The binder covers a patch of bacterial holo-[acyl-carrier-protein] synthase made up of a short helix, the loops at either end of it and the neighbouring strands. It is a nanobody (VHH) of 114 residues that meets this surface with its three CDR loops and part of its framework.

Target sequence: MIAGIGTDIVEVDRVASKLQKGDDFLKHVFSEEEIAYCSRQKNPAIHYAARWAVKEAYLKAAGVDFIGNHKLSCIGIKNELNGKPFIVLSGREADLFEQRQYKCIHVSISHTTQYAVAYVVIESER

Starting binder: DVQLQESGGGLVQAGGSLRLSCAASGSGSPINYMGWWRQAPGKEREFVARIYFDGTIDLADSVKGRFTISIDSAENTLALQMNRLKPEDTAVYYCFAMARIIYWGQGTQVTVSS

Folding the sequences together gives this model.
């Protein structure tokens, strides 16, 4: 059963501007692993924008049970060998997912040089 | 599908030790992390411990210093070593594994007598 659906669109230039403001922004939103991955890409801002869009889309999909301060760095994005993205939760976000007895998370990402968009669907057991 | 089989529960006196095991079998996506939740009668489920494939460990404050979580990758077995057990640790302990889908075990009873 679908527990929630979320989508978010992020402007790449907006993310590029935020990246120039320093490490506090980066570490607040992204894990060390994500920073290492995105920073070595040809166009880091696109990769950061895609991950930001996923994190926001996930929070929207988790919707009605959203309470308290969520750490965006706890919503991680990894890729399978074929390039397919998937979400890996950590810390508080993993706790909430397990507590709510959600089953799985689906994610899809698309981007241009100007925008990144993400869709997230959360399934539950009920 | 991945199937989880818990073992090692039972009755123990306060101050004693138990070792829970959770064996993962079947076919599926690679497991990203595994862990334990527990539920005492009439109480909400509570988090106990979680371990990621990179070795990162999360422990509930109530069990820090007493419980140790580990994975035996050769046997695909999660272990929870529980030392200095208290009556408050009495609960059904549920193993879980998160791959693309989260899988739950059936639970194993741990009873700590005073």
């Amino acid at each position: 059963m679908i527990a929630g659906i979320g989508t978010d669109i992020v402007e790449v230039d907006r993310v590029a501007s935020k990246l120039q403001k320093g490490d506090d922004f980066l570490k607040h939103v992204f894990s060390e692993e994500e920073i290492a991955y995105c920073s070595r890409q040809k166009n880091p801002a696109i990769h950061y924008a895609a991950r930001w869009a996923v994190k926001e889309a996930y929070l929207k999909a988790a919707g009605v049970d959203f309470i308290g301060n969520h750490k965006l760095s706890c919503i991680g994005i990894k890729n399978e060998l074929n390039g397919k993205p998937f979400i890996v939760l950590s810390g508080r976000e993993a706790d909430l997912f397990e507590q709510r007895q959600y089953k799985c998370i689906h994610v899809s990402i698309s981007h241009t040089t100007q925008y990144a968009v993400a869709y997230v669907v959360i399934e539950s057991e009920r | 599908d991945v199937q989880l089989q818990e073992s090692g529960g039972g009755l123990v006196q306060a101050g004693g030790s138990l070792r829970l095991s959770c064996a993962a079998s079947g076919s599926g996506s690679p497991i990203n992390y595994m862990g334990w939740w527990r539920q005492a009668p009439g109480k909400e489920r509570e988090f106990v411990a979680r371990i990621y494939f990179d070795g990162t460990i999360d422990l509930a404050d109530s069990v820090k210093g007493r419980f140790t979580i580990s994975i035996d990758s050769a046997e695909n077995t999660l272990a929870l070593q529980m030392n200095r057990l208290k009556p408050e640790d009495t609960a059904v302990y549920y193993c879980f594994a998160m791959a693309r889908i989260i899988y739950w075990g059936q639970g194993t009873q741990v009873t700590v007598s005073s």

All structures and outcomes here are computed predictions, and none has been tested experimentally. Numbering runs sequentially along each chain rather than by an antibody scheme, and residues belong to the binder unless marked as the target's. Each variant is compared with the template, the best design so far, which changes only where stated.

## Variant 1

Arg50 in CDR2 rests on target Ala94 and forms salt bridges with target Asp95 and Glu98. Arg100 in CDR3 lies near the like-charged target Lys84. After R50I+R100K, how well is this binder expected to bind?

Prediction: Probably far less well than before. No reliable pose emerges. Isoleucine cannot pair with the acidic helix, a plausible cause, although the two mutations are not separated.

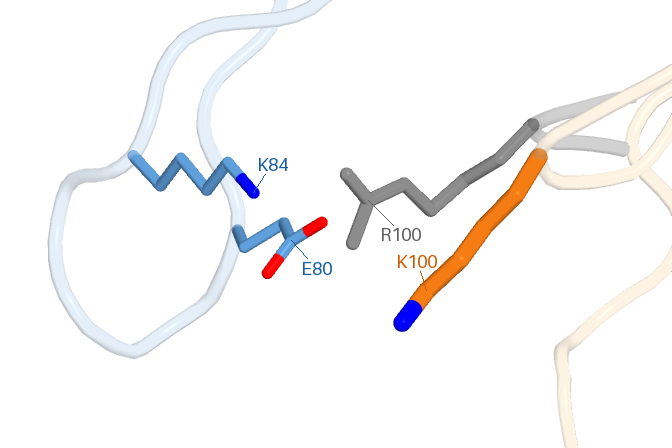
R100K is overlaid on the template's pose, with the old side chain gray, the new one orange and target Glu80 and Lys84 blue. Dashes in these pictures mark polar contacts in a single prediction; the discussion ignores those that don't recur across predictions.

## Variant 2

Phe96 in CDR3 lies against target Glu98. In what direction, if any, would F96L move predicted binding?

Prediction: No direction; it stays about level. Leucine meets the same glutamate, suggesting that this contact does not need an aromatic ring. The template keeps Phe96.

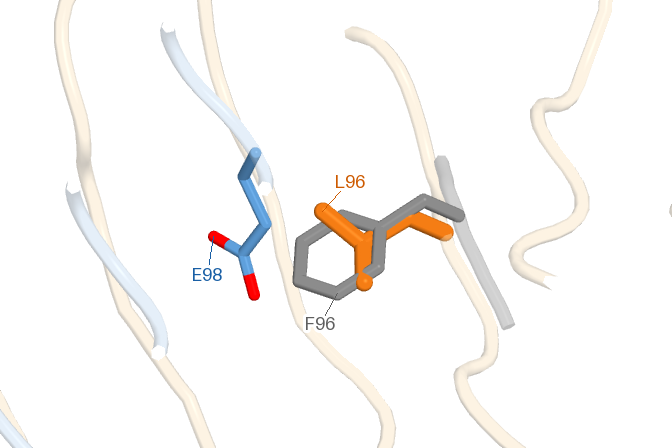
F96L is shown beside target Glu98.

## Variant 3

In CDR2, Arg50 pairs with the target's acidic helix, while Tyr52 touches target Ser90 and hydrogen-bonds to the backbone of target Leu89. Is R50I+Y52A predicted to be a stronger binder than the template?

Prediction: No, much weaker. The binder cannot be placed with confidence. Both replacements lack polar side-chain groups, so two adjacent anchors may disappear together.

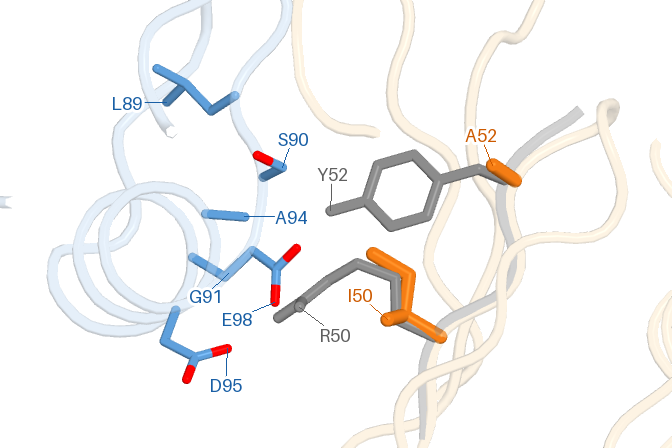
R50I+Y52A is overlaid on the template's pose near target Leu89, Ser90, Asp95 and Glu98.

## Variant 4

Arg50 bridges target Asp95 and Glu98. Ile102 in CDR3 leans on target Lys103, and their backbones share a hydrogen bond. Could R50E+I102D give the binder a tighter modelled hold?

Prediction: No, a far looser hold. The pose is uncertain. Glu50 would face two acids and probably repel them, and Asp102 would give up nonpolar packing.

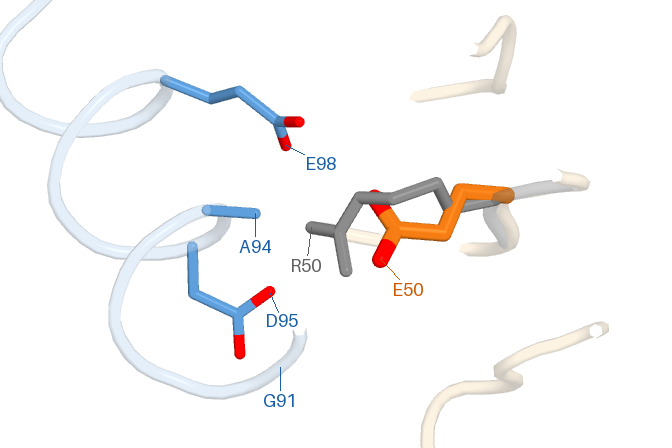
R50E is overlaid on the template's pose beside target Ala94, Asp95 and Glu98.

## Variant 5

Phe53 in CDR2 has no consistent target contact, and Ile101 in CDR3 sits against target Lys103. Does F53D+I101A weaken or strengthen the predicted association?

Prediction: It strengthens it, and this variant becomes the template. Asp53 forms a salt bridge with target Lys78, Ala101 meets target Cys104, and Arg100 gains a backbone hydrogen bond with target Ile105. The Tyr52 hydrogen bond moves to target Gly91. The new charge pair may help, as may a smaller side chain that lets CDR3 settle against the strand, but neither can be credited alone.

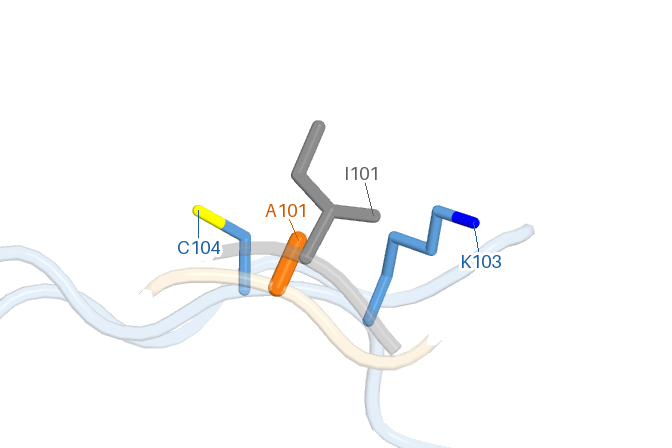
I101A is shown with target Lys103 and Cys104.

## Variant 6

Pro30 in CDR1 touches target Glu80, and Tyr52 engages target Ser90 and the Gly91 backbone. After P30G+Y52A, how well is this binder expected to bind?

Prediction: Probably much less well than before. Neither new residue keeps a steady contact, and the backbone bond from Arg100 to target Ile105 disappears. Arg50 picks up a bond to target Gly91, apparently too little to compensate. Lost packing and a more flexible CDR1 could both contribute.

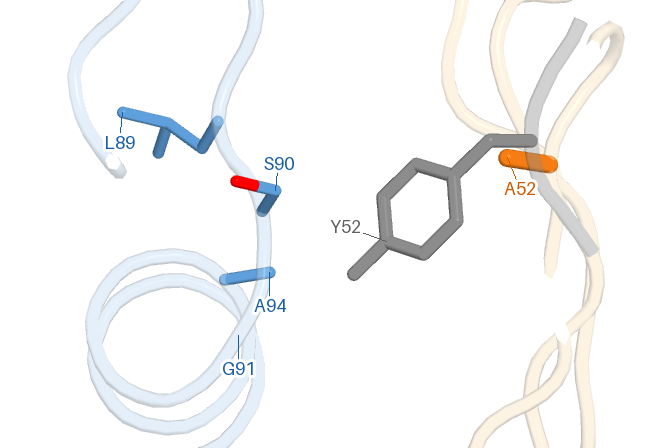
Y52A is shown with target Leu89, Ser90, Gly91 and Ala94.

## Variant 7

Arg50 pairs with target Asp95 and Glu98, and Asp53 with target Lys78. In what direction, if any, would R50G+D53N move predicted binding?

Prediction: Sharply downward. No dependable arrangement of the complex appears. The mutations remove the charges behind all these salt bridges, which probably leaves CDR2 poorly anchored.

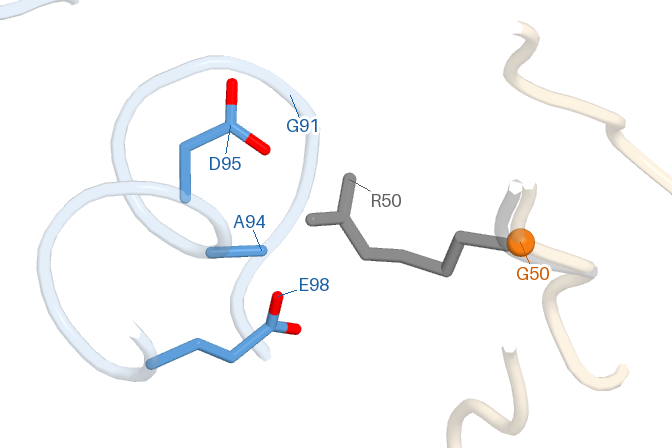
R50G is overlaid on the template's pose near target Ala94, Asp95 and Glu98.

## Variant 8

Tyr52 lies on the target loop at Ser90 and Gly91. Is Y52R predicted to be a stronger binder than the template?

Prediction: No, far weaker. The binder has no well-defined pose, and here a single mutation is responsible. Arginine is also large and can donate hydrogen bonds, so the loop seems to favor something more specific, perhaps tyrosine's flat, uncharged ring.

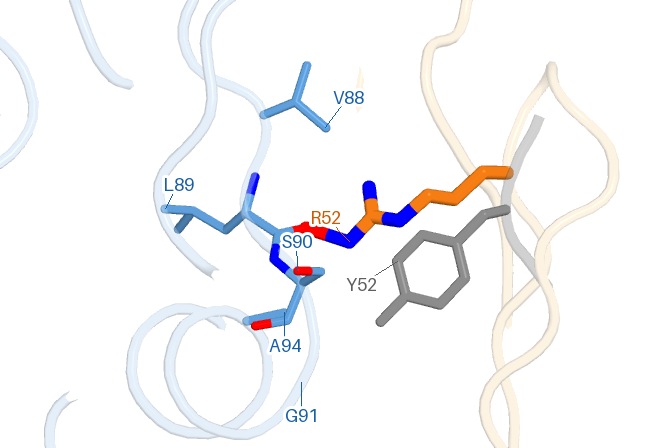
Y52R is shown with target Val88, Leu89, Ser90 and Gly91.

## Variant 9

In this template, Arg100 forms a salt bridge with target Glu80, lies against target Lys84 and shares a backbone bond with target Ile105. Tyr103, also in CDR3, grazes target Lys103. Could R100Y+Y103V tighten the modelled hold?

Prediction: No, it loosens greatly. Tyr100 keeps the backbone bond and touches target Cys104, but the salt bridge is gone and Val103 makes no lasting contact. Losing the positive charge may matter, or Tyr103 may help support the shape of CDR3.

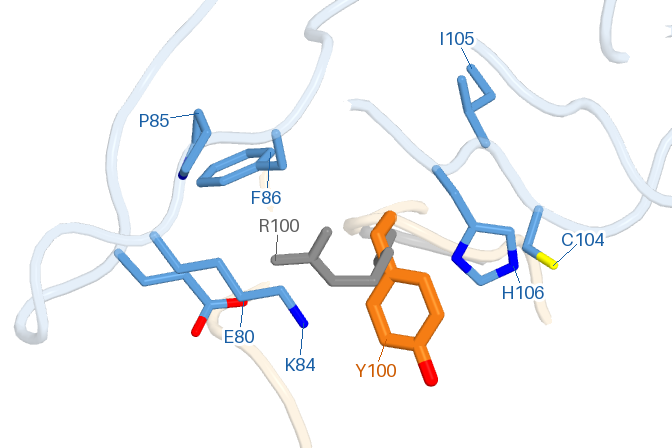
R100Y is shown with target Glu80, Lys84, Cys104 and Ile105.

## Variant 10

Asn32 in CDR1 rests on target Val88, and Ala101 on target Cys104. Does N32H+A101S weaken or strengthen the predicted association?

Prediction: It does neither, and the template stays. His32 meets target Phe86 and Ser101 meets target Lys103, while Arg100 loses its backbone bond to target Ile105. The binder seems to trade contacts for others of similar worth.

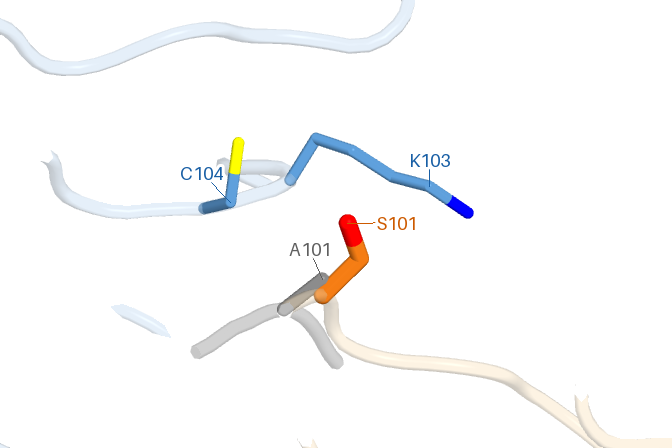
A101S is shown beside target Lys103 and Cys104.

## Variant 11

Tyr33 in CDR1 touches target Ala94 and hydrogen-bonds to target Glu98. After Y33D, how well is this binder expected to bind?

Prediction: Probably far less well than before. Its placement becomes unreliable. Aspartate replaces a long hydrogen-bond donor with a short, negative side chain, a likely mismatch for the acidic helix.

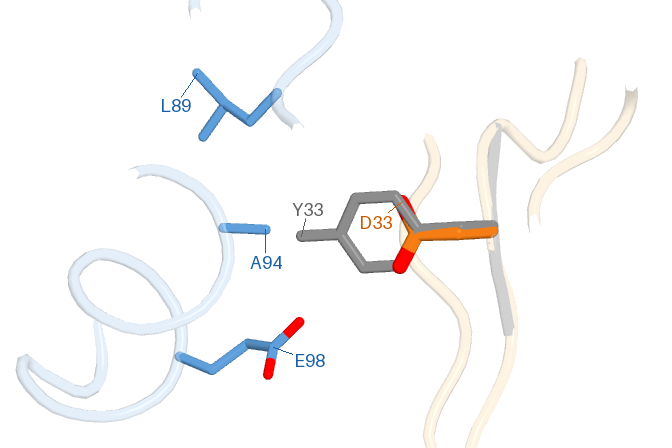
Y33D is overlaid on the template's pose with target Leu89, Ala94 and Glu98.

## Variant 12

Arg100 pairs with target Glu80, while Ile102 nestles against target Phe97 and Lys103. In what direction, if any, would R100D+I102Q move predicted binding?

Prediction: Steeply downward. Gln102 retains those neighbours and adds a hydrogen bond to the backbone of target Tyr102, but Asp100 merely brushes target Cys104. Arg45 and Tyr52 also lose bonds to the target backbone. An acid near target Glu80 is a plausible problem, though a cost from the more polar Gln102 cannot be excluded.

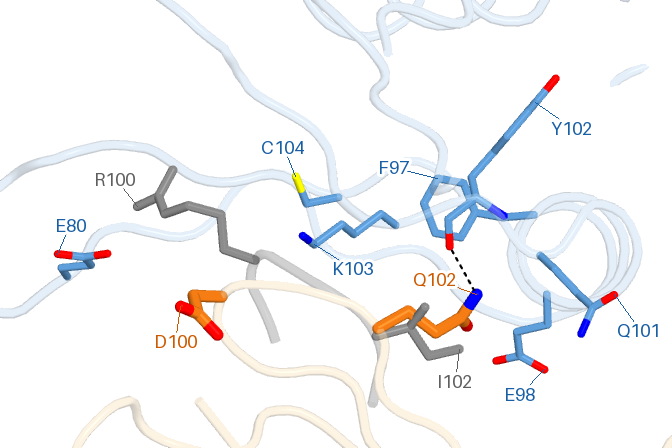
R100D+I102Q is shown with target Glu80, Phe97, Tyr102, Lys103 and Cys104.

## Variant 13

Ser29 in CDR1 only skims target Glu80, and Arg50 bridges target Asp95 and Glu98. Is S29V+R50S predicted to be a stronger binder than the template?

Prediction: No, much weaker. No trustworthy pose is found. Ser50 is short and uncharged, so the missing salt bridges are the likelier cause, in line with the earlier variants lacking Arg50.

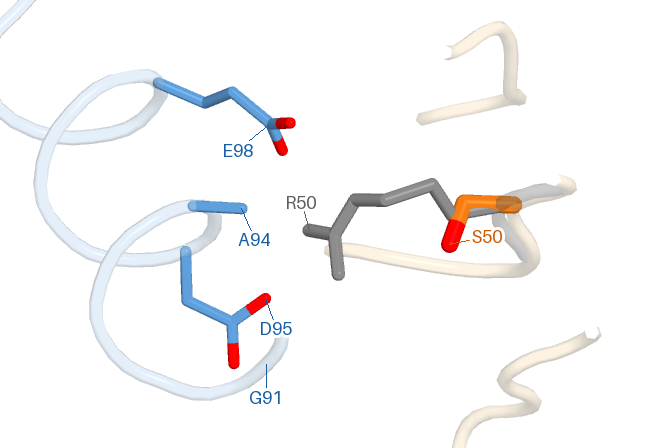
R50S is overlaid on the template's pose beside target Ala94, Asp95 and Glu98.

## Variant 14

Asp53 forms a salt bridge with target Lys78. Could D53E give the binder a tighter modelled hold?

Prediction: No, the hold stays similar. Glu53 makes the same bridge, perhaps because the flexible lysine accommodates either length of acid. The template keeps Asp53.

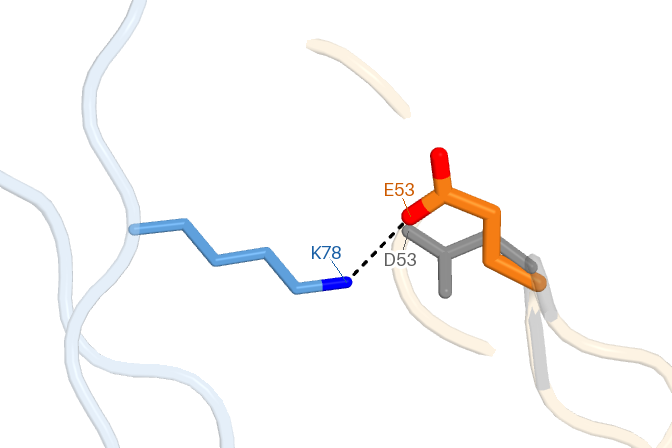
D53E is shown with target Lys78.

## Variant 15

Tyr52 contacts target Ser90 and Gly91, and Ala101 touches target Cys104. Does Y52Q+A101D weaken or strengthen the predicted association?

Prediction: It weakens it greatly. The pose is too uncertain to assign contacts. Loss of the ring would fit the other results at position 52, although the new charge at 101 may add to the cost.

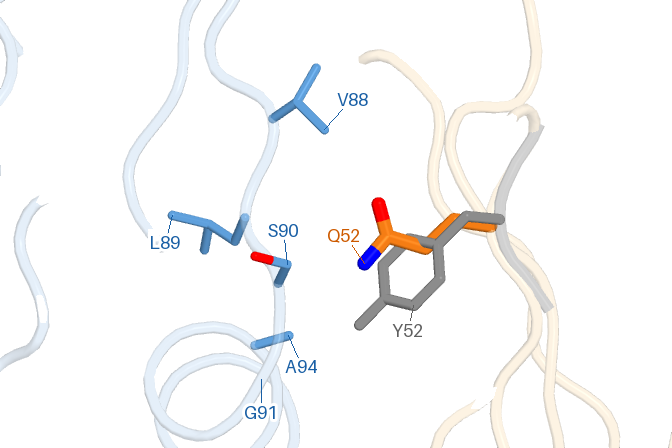
Y52Q is shown with target Val88, Leu89, Ser90 and Gly91.

## Variant 16

Arg50 pairs with target Asp95 and Glu98, and Ile102 fits against target Phe97 and Lys103. After R50Y+I102Y, how well is this binder expected to bind?

Prediction: Probably much less well than before. The binder finds no convincing position. Tyrosine's bulk probably cannot stand in for the charge at 50, and a ring at 102 might crowd its neighbours.

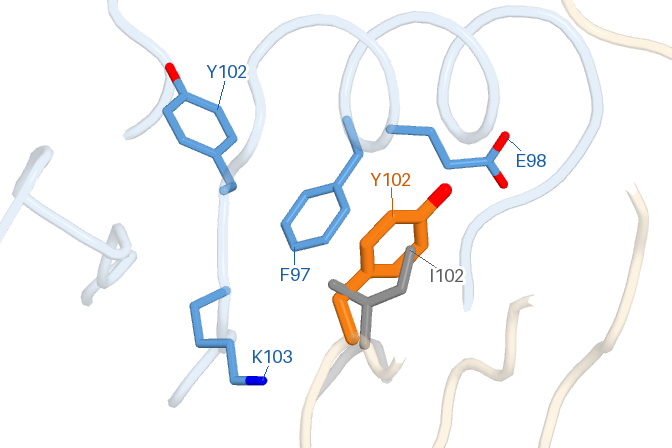
I102Y is overlaid on the template's pose with target Phe97, Glu98, Tyr102 and Lys103.

## Variant 17

Asn32 touches target Val88, while Arg100 contacts target Glu80, Lys84 and Ile105. In what direction, if any, would N32H+R100K move predicted binding?

Prediction: Upward, and both mutations join the template. His32 spans target Phe86 and Val88, whereas Lys100 only grazes target Glu80 and Cys104. Trp37 gains contact with target Asp95, and the Tyr52 hydrogen bond returns to target Leu89.

Histidine's broader packing may help, but N32H brings no gain alongside A101S, so it cannot take sole credit. The salt bridge at 100 appears dispensable here, where the positive charge is kept.

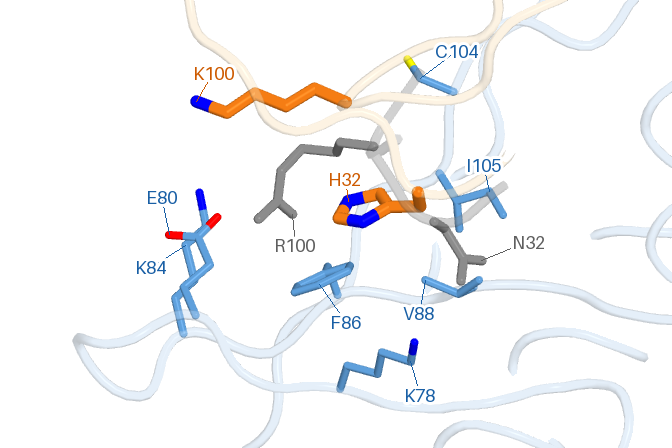
N32H+R100K is shown with target Glu80, Lys84, Phe86, Val88 and Cys104.

## Variant 18

Asp58 in CDR2 makes marginal contact with target Gly91. Is D58E predicted to be a stronger binder than the template?

Prediction: Yes, stronger, and the mutation is kept. Glu58 hydrogen-bonds to the backbone of target Gly91. Its extra methylene group probably brings the same acidic group within reach.

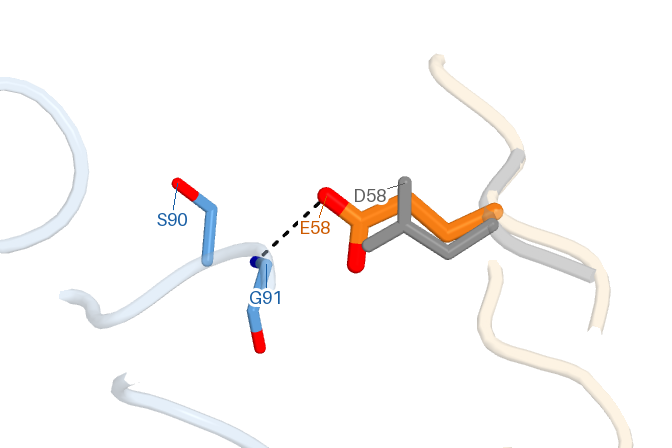
D58E is shown beside target Ser90 and Gly91.

## Variant 19

Tyr33 and Tyr52 both rest on target Val88. Tyr33 also bonds to target Glu98, while Tyr52 touches target Ser90 and bonds to the target Leu89 backbone. Could Y33R+Y52H tighten the modelled hold?

Prediction: No, the hold is far looser. Arg33 forms salt bridges with target Asp95 and Glu98, but His52 has no stable contact and the binder shifts. His32 leaves target Phe86, and Glu58 ends up near the like-charged target Asp95. The added bridges apparently cannot repay the disrupted fit.

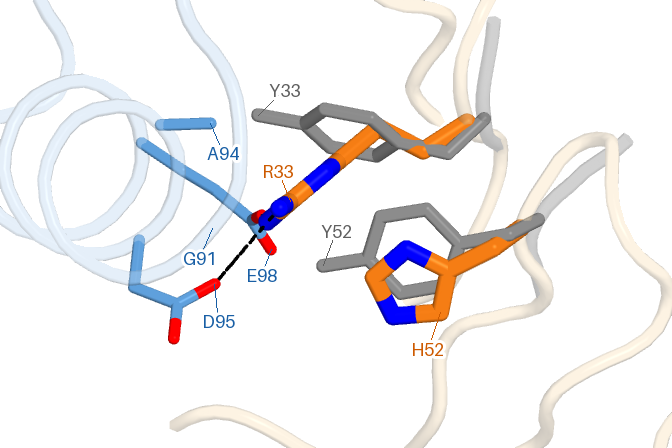
Y33R+Y52H is shown with the old binder overlaid on the new pose, near target Gly91, Ala94, Asp95 and Glu98.

## What the predictions favor

The best design overall is variant 18, which carries N32H+F53D+D58E+R100K+I101A. It is predicted to bind far better than the starting binder, and its interface is modelled with confidence.

Final binder: DVQLQESGGGLVQAGGSLRLSCAASGSGSPIHYMGWWRQAPGKEREFVARIYDDGTIELADSVKGRFTISIDSAENTLALQMNRLKPEDTAVYYCFAMAKAIYWGQGTQVTVSS

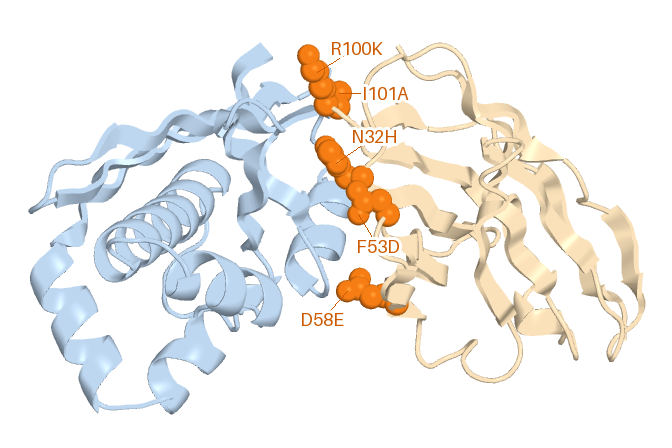
The whole final complex shows the target in pale blue and the binder in pale orange, with side chains that differ from the start as orange spheres.

The predictions favor a binder anchored on the target's acidic helix and the loop before it. That means a positive Arg50 facing target Asp95 and Glu98, Tyr33 donating a hydrogen bond to target Glu98, and the Tyr52 ring lying along target Val88 to Ser90. Single mutations support both tyrosines. Arg50 is only ever changed with a partner, but every such variant fares far worse.

Framework residues Trp37, Arg45 and Trp104, with Phe96, Met98 and Ile102 in CDR3, cover the rest of the helix and the stretch after it. Leucine serves about equally well at 96. Around the edges, the favored combination is histidine at 32 over target Phe86 and Val88, either acid at 53 for target Lys78, and glutamate at 58 to reach target Gly91, along with a positive residue at 100 and a small one at 101.

The predictions argue against removing the charge at 50, replacing either anchoring tyrosine, or putting an acid at 33, 50 or 100, near the target's own acids. They also discourage adding salt bridges at the expense of existing packing.